# Changing a minibinder against ribonuclease P protein component

The target is the ribonuclease P protein component from Alphaproteobacteria: MDIQTIKKRRDFLKGNNAPYAAMPSVVVQSYLRTDEVVKTDDSIMMGITCSKKVGNAVTRNRAKRRLREAGKIVLKGIGLKKTNYIFIARKAVTVKVRFTELCNDIEVGIKTIHEREAGQ

The starting minibinder is: QKVPLYLSRPAFEVFKRVIPAEYYSAEEDLFDIEGEGEDPIYEIEIPESAARRAAEYLRRLKLSPEDAEIFARILANIEINLPLLQ

Computed backbone of the complex, before any changes:
């Protein structure tokens, strides 16, 4: 399963109106790609964003690196085809929380959104 | 307990028309978009009680179809996040 990176600003901005789950160490957003242009691309895509209030450049880069690693692990297990996932760092917590708890928060956040979208 | 919201500027403008200002705090943050620059996002905190009544606020106002759709998405996110409060 190939996890690709969201590279365009407009695709991050589409997440602003997407479902999100605010977990203790991460905010998880996801949305299904329904654009006709991407209809044949069924990859799972991941993007990372971070408020400047999380810290200086070193702290923000560490938070993003941790999210990227955790996100890849979780999405390999539960990521949906044709879906964009955006992980948002949370001040203080994302950089310091145990990695296993970061993965768990991502997983629970994704499952929460999926269950609400499915109407379960 | 407070529900966090993350709203674009257009969504925040709709939110302000529906939710009385005394029920929330709002802060504009710049979010770095990986490799693409920065984008402003409004971080809102709304009390659990007001969050549970948000649908009532919508029903009391006549919003354009576009604004109503935006607020419906805000409501959906409130509903996702209410069970996550601890």
């Amino acid at each position: 399963m190939d996890i690709q990176t969201i590279k365009k600003r407009r695709d991050f901005l589409k997440g602003n109106n997407a479902p999100y789950a605010a977990m203790p160490s991460v905010v998880v957003q996801s949305y299904l790609r329904t654009d006709e242009v991407v209809k044949t691309d069924d990859s799972i895509m991941m993007g990372i964003t971070c408020s400047k209030k999380v810290g200086n450049a070193v702290t923000r880069n560490r938070a993003k690196r941790r999210l990227r690693e955790a996100g890849k692990i979780v999405l390999k297990g539960i990521g949906l085809k044709k879906t964009n996932y955006i992980f948002i760092a949370r001040k203080a917590v994302t950089v310091k929380v145990r990695f296993t708890e970061l993965c768990n928060d991502i997983e629970v956040g994704i499952k929460t959104i999926h269950e609400r979208e499915a109407g379960q | 307990q407070k529900v966090p919201l993350y709203l674009s500027r257009p969504a925040f403008e709709v939110f302000k028309r529906v939710i009385p200002a005394e029920y929330y705090s709002a802060e504009e943050d710049l979010f770095d978009i990986e490799g693409e620059g920065e984008d402003p996002i409004y971080e809102i905190e709304i009390p659990e009680s007001a969050a549970r009544r948000a649908a009532e606020y919508l029903r009391r106002l006549k919003l354009s179809p576009e604004d109503a759709e935006i607020f419906a998405r805000i409501l959906a996110n409130i509903e996702i996040n209410l069970p996550l409060l601890q």

Every structure and binding effect described here is predicted by computation, not measured.

## E28R

Glu28, in the binder's second strand, only grazes the target's Lys53. After E28R, does the binder bind more or less avidly?

More avidly, the prediction says, and this becomes the running best. Arg28 also just grazes Lys53, while the binder's Asp32 loses a backbone hydrogen bond to the target's Thr49. These contacts do not explain the gain.

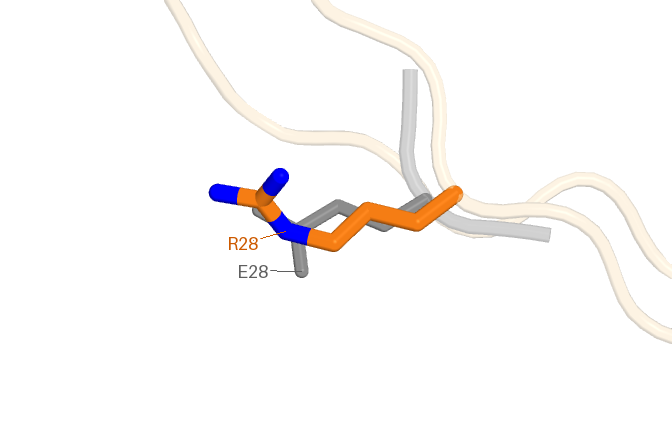
E28R is shown with no target residue near enough to draw; in close-ups, the old side chain is gray, the new one orange and target residues blue. In every panel, a dashed line is a polar contact in that particular model; the text goes by what most predictions agree on, which may be fewer bonds.

## L5V + E38R + E79N + L84M

In the binder's first strand, Leu5 brushes the target's Tyr20. Third-strand Glu38 forms a salt bridge with Lys52 and a backbone hydrogen bond to Arg9. In the third helix, Glu79 pairs with the target's Arg116, and Leu84 rests on its Ala21 and Met23. What happens to binding in this variant?

It likely falls sharply, so the running best stands. Val5 still brushes Tyr20, but Arg38 sits near the target's like-charged Arg60, Asn79 makes just a backbone hydrogen bond to Arg116, and Met84 shifts onto Arg116. Lost salt bridges and packing may both matter, though no single change can be blamed.

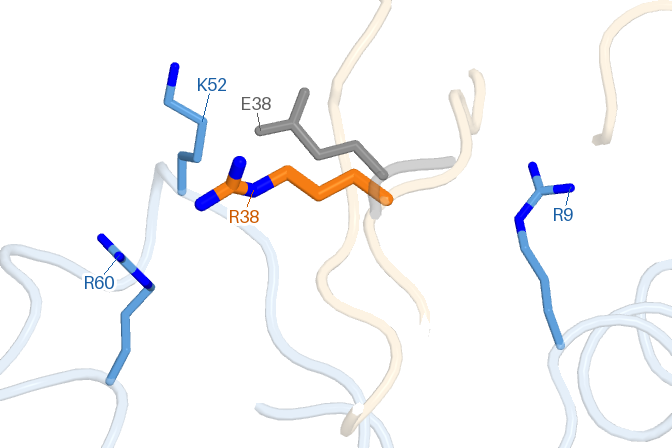
E38R is shown with the target's Arg9, Lys52 and Arg60.

## R28E + D32E + I33L + D39G

Along the binder's second strand, Arg28 grazes the target's Lys53, Asp32 bonds backbone to backbone with Cys50 and forms salt bridges with Arg60 and Lys64, and Ile33 lies against Arg9 and Phe12. Third-strand Asp39 touches the target's Leu13 and hydrogen-bonds to Asn16. Do these changes make the binder stickier?

No, it is predicted to be far less sticky, and they are dropped. Glu32 and Leu33 keep the old contacts, with Leu33 adding Thr49. Glu28 has no lasting partner, and Gly39 merely skims Arg9. Undoing E28R and removing the side chain at 39 are plausible causes, but the trial cannot separate them.

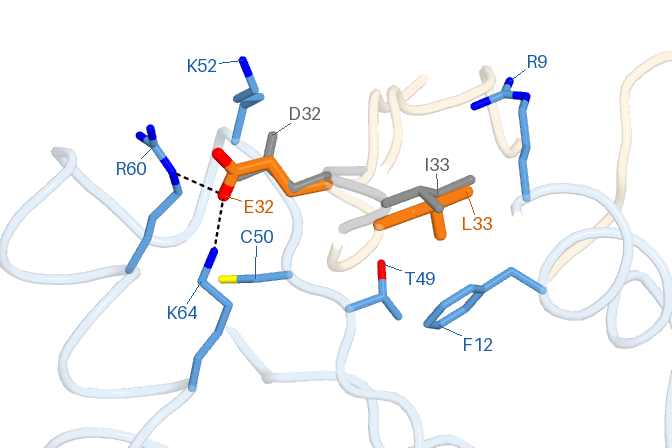
D32E + I33L is shown with target residues including Arg9, Phe12, Cys50, Arg60 and Lys64.

## I33F

The binder's Ile33 sits against Arg9 and Phe12 on a target helix. Is I33F better, worse or a tie?

A predicted tie, so Ile33 stays. Phe33 keeps both partners and also reaches the target's Leu13 and Thr49. The site seems to have room for a larger hydrophobic group without rewarding it.

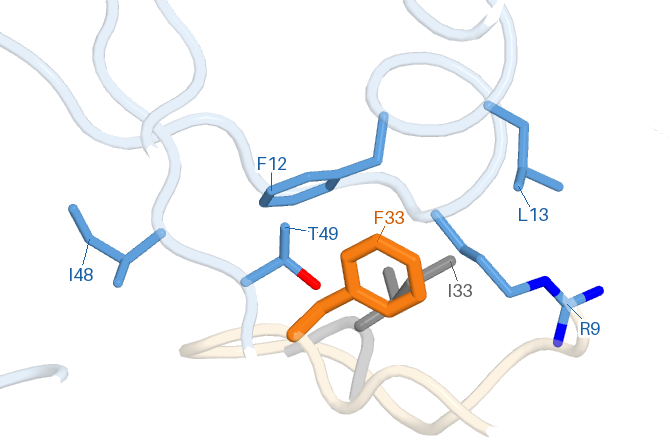
I33F is shown with the target's Arg9, Phe12, Leu13, Ile48 and Thr49.

## N77E

Asn77, in the binder's third helix, hydrogen-bonds to the backbone of the target's Ala18 and Tyr20 and nestles against Pro19 and Tyr20. Does N77E leave the binder holding on more or less avidly?

Far less avidly, by the prediction, and Asn77 is kept. The variant cannot be placed reliably on the target, so its contacts are unknown. Asparagine's amide can both donate and accept hydrogen bonds, whereas the longer, charged glutamate only accepts them, which probably suits this backbone poorly.

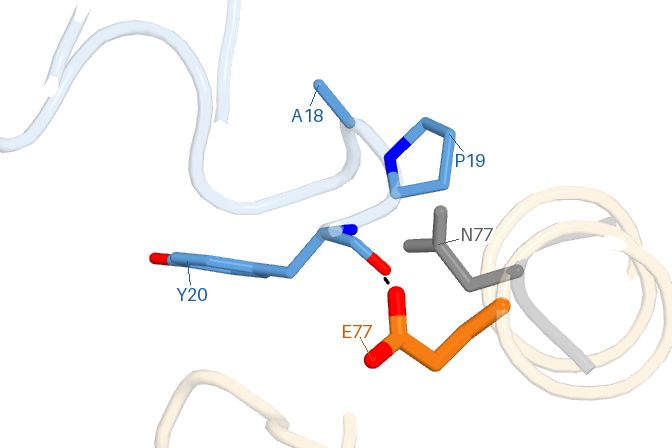
N77E is shown with the target's Ala18, Pro19 and Tyr20.

## I80R

Ile80, also in the binder's third helix, lies against the target's Pro19, Ala21 and Arg116. What does I80R do to binding?

Binding likely goes down, and the change is set aside. Arg80 keeps Pro19, reaches Thr112 and Ile113, and forms a salt bridge with Glu117; elsewhere, the binder's Glu43 pairs with the target's Lys53. But Arg80 leaves Ala21 and puts positive charge beside Arg116. The new salt bridges apparently do not make up for a compact hydrophobic fit.

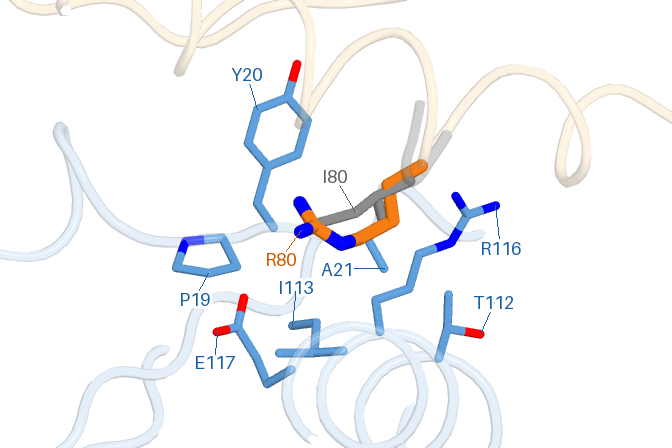
I80R is shown with target residues including Pro19, Ala21, Arg116 and Glu117.

## D39N

The binder's Asp39 touches Leu13 and hydrogen-bonds to Asn16 on a target helix. Does D39N make it stickier?

Yes, stickier in the prediction, and this is the new running best. Asn39 makes the same contacts, so they do not explain the gain. One possibility is that a neutral amide costs less to pull out of water next to a leucine than a charged carboxylate does.

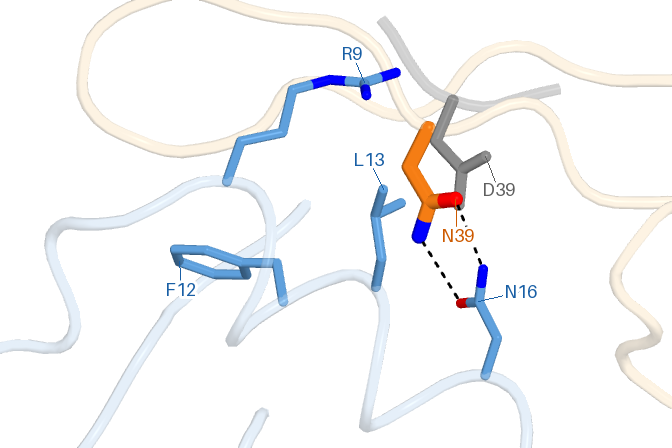
D39N is shown with the target's Arg9, Phe12, Leu13 and Asn16.

## F31R

Phe31, in the binder's second strand, covers Cys50, Ser51 and Ile88 on the target's strands. Where does F31R land: better, worse or tied?

Much worse in predicted binding, so the running best keeps Phe31. Arg31 finds no stable contact with the target. In this setting, the ring's packing seems to be lost with nothing to replace it.

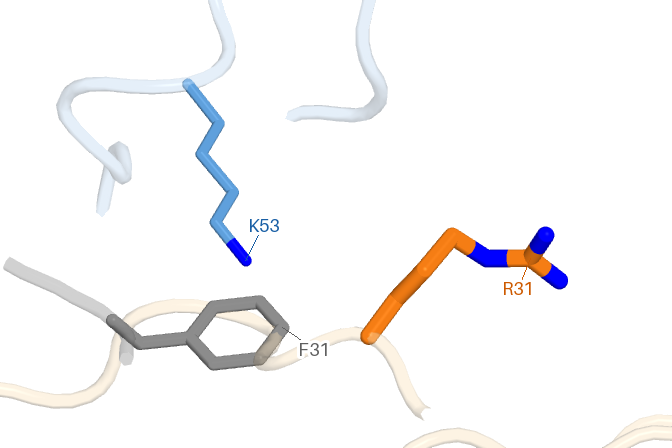
F31R is shown with the target's Lys53, with the old binder laid onto the new pose.

## F31L + E38I + I41L + N81D

The binder's Phe31 covers the target's Cys50, Ser51 and Ile88. In its third strand, Glu38 makes a backbone hydrogen bond to Arg9, and Ile41 leans on Asn16. Third-helix Asn81 lies against the target's Tyr20 and hydrogen-bonds to the backbone of Tyr20 and Ala22. Is binding more or less avid after these changes?

Much less avid, the model suggests, and none is kept. No trustworthy arrangement of the complex emerges. Aspartate cannot donate hydrogen bonds as Asn81 can, which makes N81D a suspect, but any of the changes could contribute.

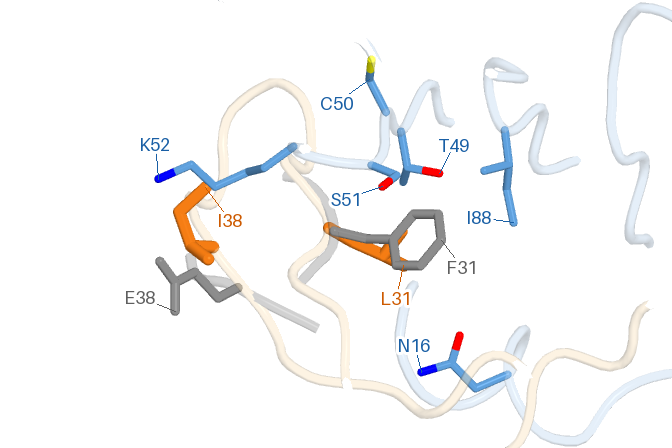
F31L + E38I is shown with target residues including Cys50, Ser51, Lys52 and Ile88.

## E38G

In the running best, Glu38 hydrogen-bonds to the target's Arg9 through its backbone. What becomes of binding with E38G?

It likely drops, so Glu38 stays. Gly38 makes the same bond, leaving the loss unexplained by contacts. Glycine's flexibility may loosen the binder's third strand.

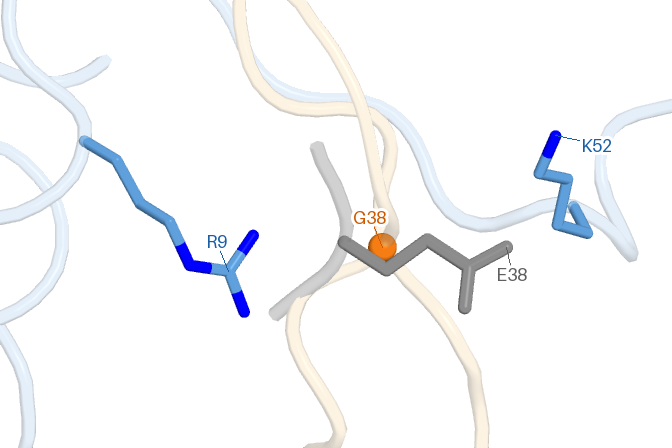
E38G is shown with the target's Arg9 and Lys52.

## N81S

The binder's Asn81 rests on the target's Tyr20 and hydrogen-bonds to the backbone of Tyr20 and Ala22. Is the binder stickier with N81S?

No, it is expected to be much less sticky, and the change is discarded. Ser81 only skims Tyr20, Ala21 and Ala22, and the binder's Ile80 loses its hold on Pro19. Serine is probably too short to bridge the backbone groups that the amide reaches.

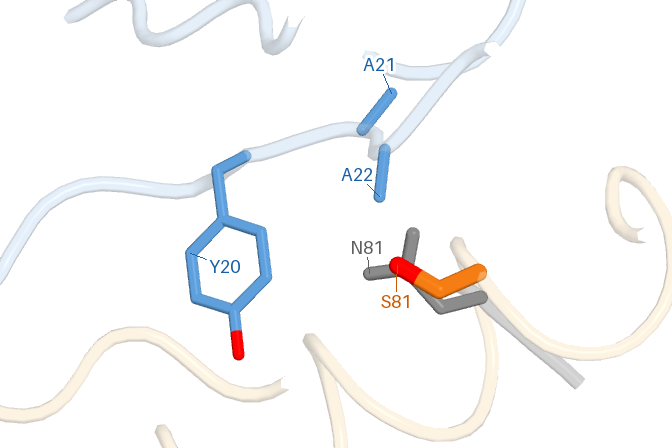
N81S is shown with the target's Tyr20, Ala21 and Ala22.

## E27K

Glu27, in the binder's second strand, lies along the target's Lys53 and forms a salt bridge with it. Would you call E27K better, worse or a tie?

The prediction is a tie, and Glu27 remains. Lys27 puts like charge near Lys53, while the binder's Asp32 gains a hydrogen bond to the backbone of the target's Cys50. Either that compensates, or the salt bridge is worth little, as is common where water can reach.

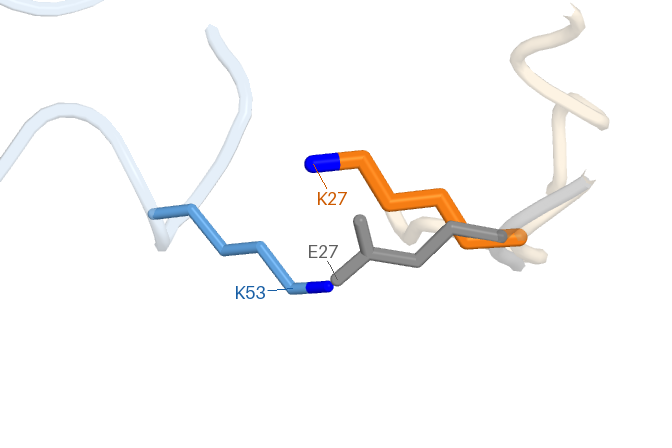
E27K is shown with the target's Lys53.

## L30A

Leu30, in the same binder strand, bonds backbone to backbone with the target's Lys52. After L30A, is the target bound more or less avidly?

Apparently neither; predicted binding looks unchanged, and Leu30 is retained. Ala30 only brushes Cys50, Ser51 and Lys52, without the hydrogen bond. Neither that bond nor the leucine side chain seems essential.

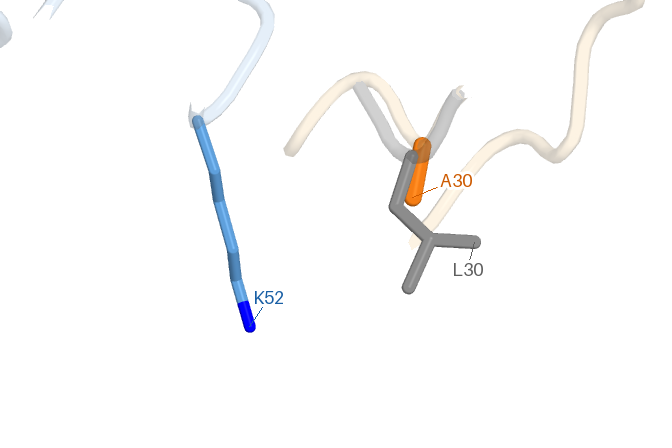
L30A is shown with the target's Lys52.

## N77W

The binder's Asn77 fits against the target's Pro19 and Tyr20, bonding to the backbone of Ala18 and Tyr20. What happens to binding with N77W?

It likely plunges, and the running best is unchanged. As with glutamate, no dependable binding position is found. A bulky ring probably cannot reproduce the small amide's close hydrogen bonding.

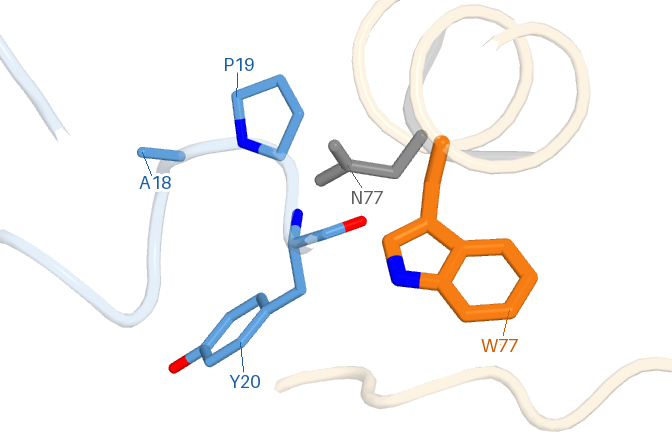
N77W is shown with the target's Ala18, Pro19 and Tyr20.

## L5K + E27D + N77D + E79K

The binder's Leu5 brushes the target's Tyr20, and Glu27 pairs with Lys53. Asn77 grips the target from Ala18 to Tyr20, and Glu79 makes a backbone hydrogen bond to Arg116. Does this set make the binder stickier?

No, predicted stickiness falls steeply, and the set is dropped. The complex again has no reliable structure. Losing Asn77 could be enough, given the other trials there, although Lys79 might also repel Arg116. Neither effect is isolated.

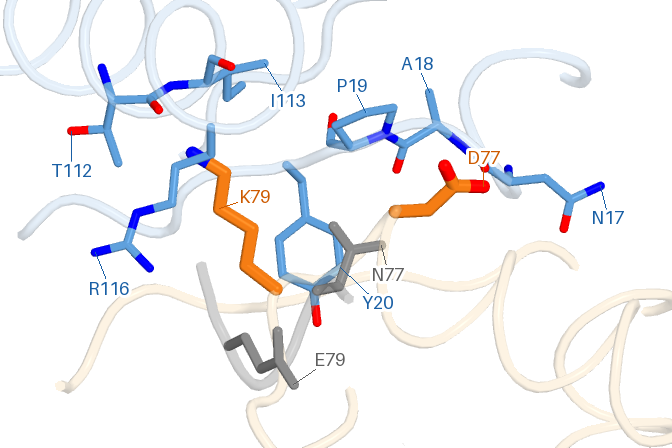
N77D + E79K is shown with target residues including Ala18, Pro19, Tyr20 and Arg116, with the variant laid onto the earlier design's pose.

## Y23F + F31R + E38Y + E43S

The binder's Tyr23, in a loop, and Glu43, in the third strand, make no lasting target contact. Phe31 covers the target's Cys50, Ser51 and Ile88, and Glu38 bonds through its backbone to Arg9. Is this variant better, worse or tied?

Better, as predicted, and it becomes the running best. Phe23 and Ser43 stay clear of the target, while Arg31 now rests on Ile88. Tyr38 keeps the Arg9 bond and both lies against and hydrogen-bonds to Lys52. The binder's Arg28 gains a backbone hydrogen bond to the target's Lys53.

Tyr38 may be helping, but no change can take the credit alone. Since F31R by itself is predicted to be very costly, its effect appears to depend on the accompanying changes.

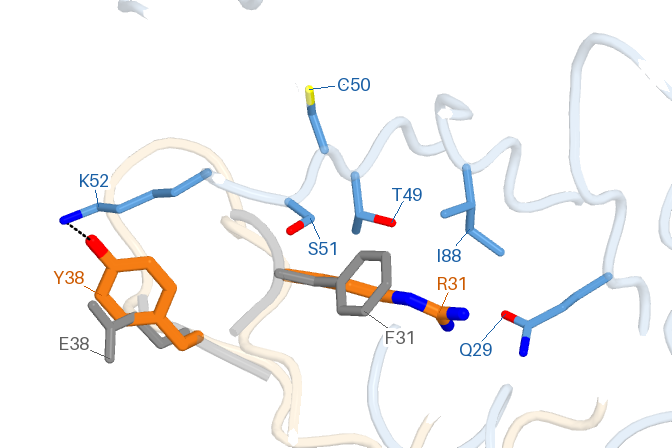
F31R + E38Y is shown with target residues including Cys50, Ser51, Lys52 and Ile88.

## What this target wants

The best design overall carries Y23F + E28R + F31R + E38Y + D39N + E43S and is predicted to bind far better than the start, with a confidently modelled interface.

Its sequence is: QKVPLYLSRPAFEVFKRVIPAEFYSAERDLRDIEGEGYNPIYSIEIPESAARRAAEYLRRLKLSPEDAEIFARILANIEINLPLLQ

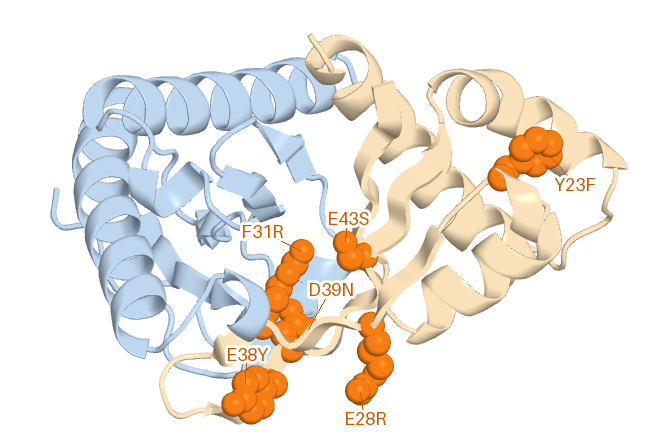
The whole final complex is shown with the target pale blue, the binder pale orange and the side chains that differ from the start as orange spheres.

In the binder's third helix, the predictions favor asparagines at 77 and 81, whose amides bond to the target's backbone around Tyr20 and Ala22. Beside them, they favor hydrophobic Ile80 over arginine. Leu84 on the target's Ala21 and Met23, and Tyr6 on its Tyr20 and Val27, complete this patch, though neither is changed alone.

In the second strand, Asp32 pairs with the backbone of the target's Cys50 and forms a salt bridge with Lys64, while nearby Glu34 pairs with Arg68. Position 33 accepts isoleucine or phenylalanine against the target's Phe12. Positions 27 and 30 look tolerant, and arginine is favored over glutamate at 28, so matching the target's positive charges is not a sufficient guide.

In the third strand, the predictions favor neutral Asn39 against the target's Leu13 and Asn16. Tyr38 against its Lys52 is supported only as part of a combination. The things to avoid are replacing either helix asparagine, putting arginine at 80 or glycine at 38, and swapping Phe31 for arginine on its own.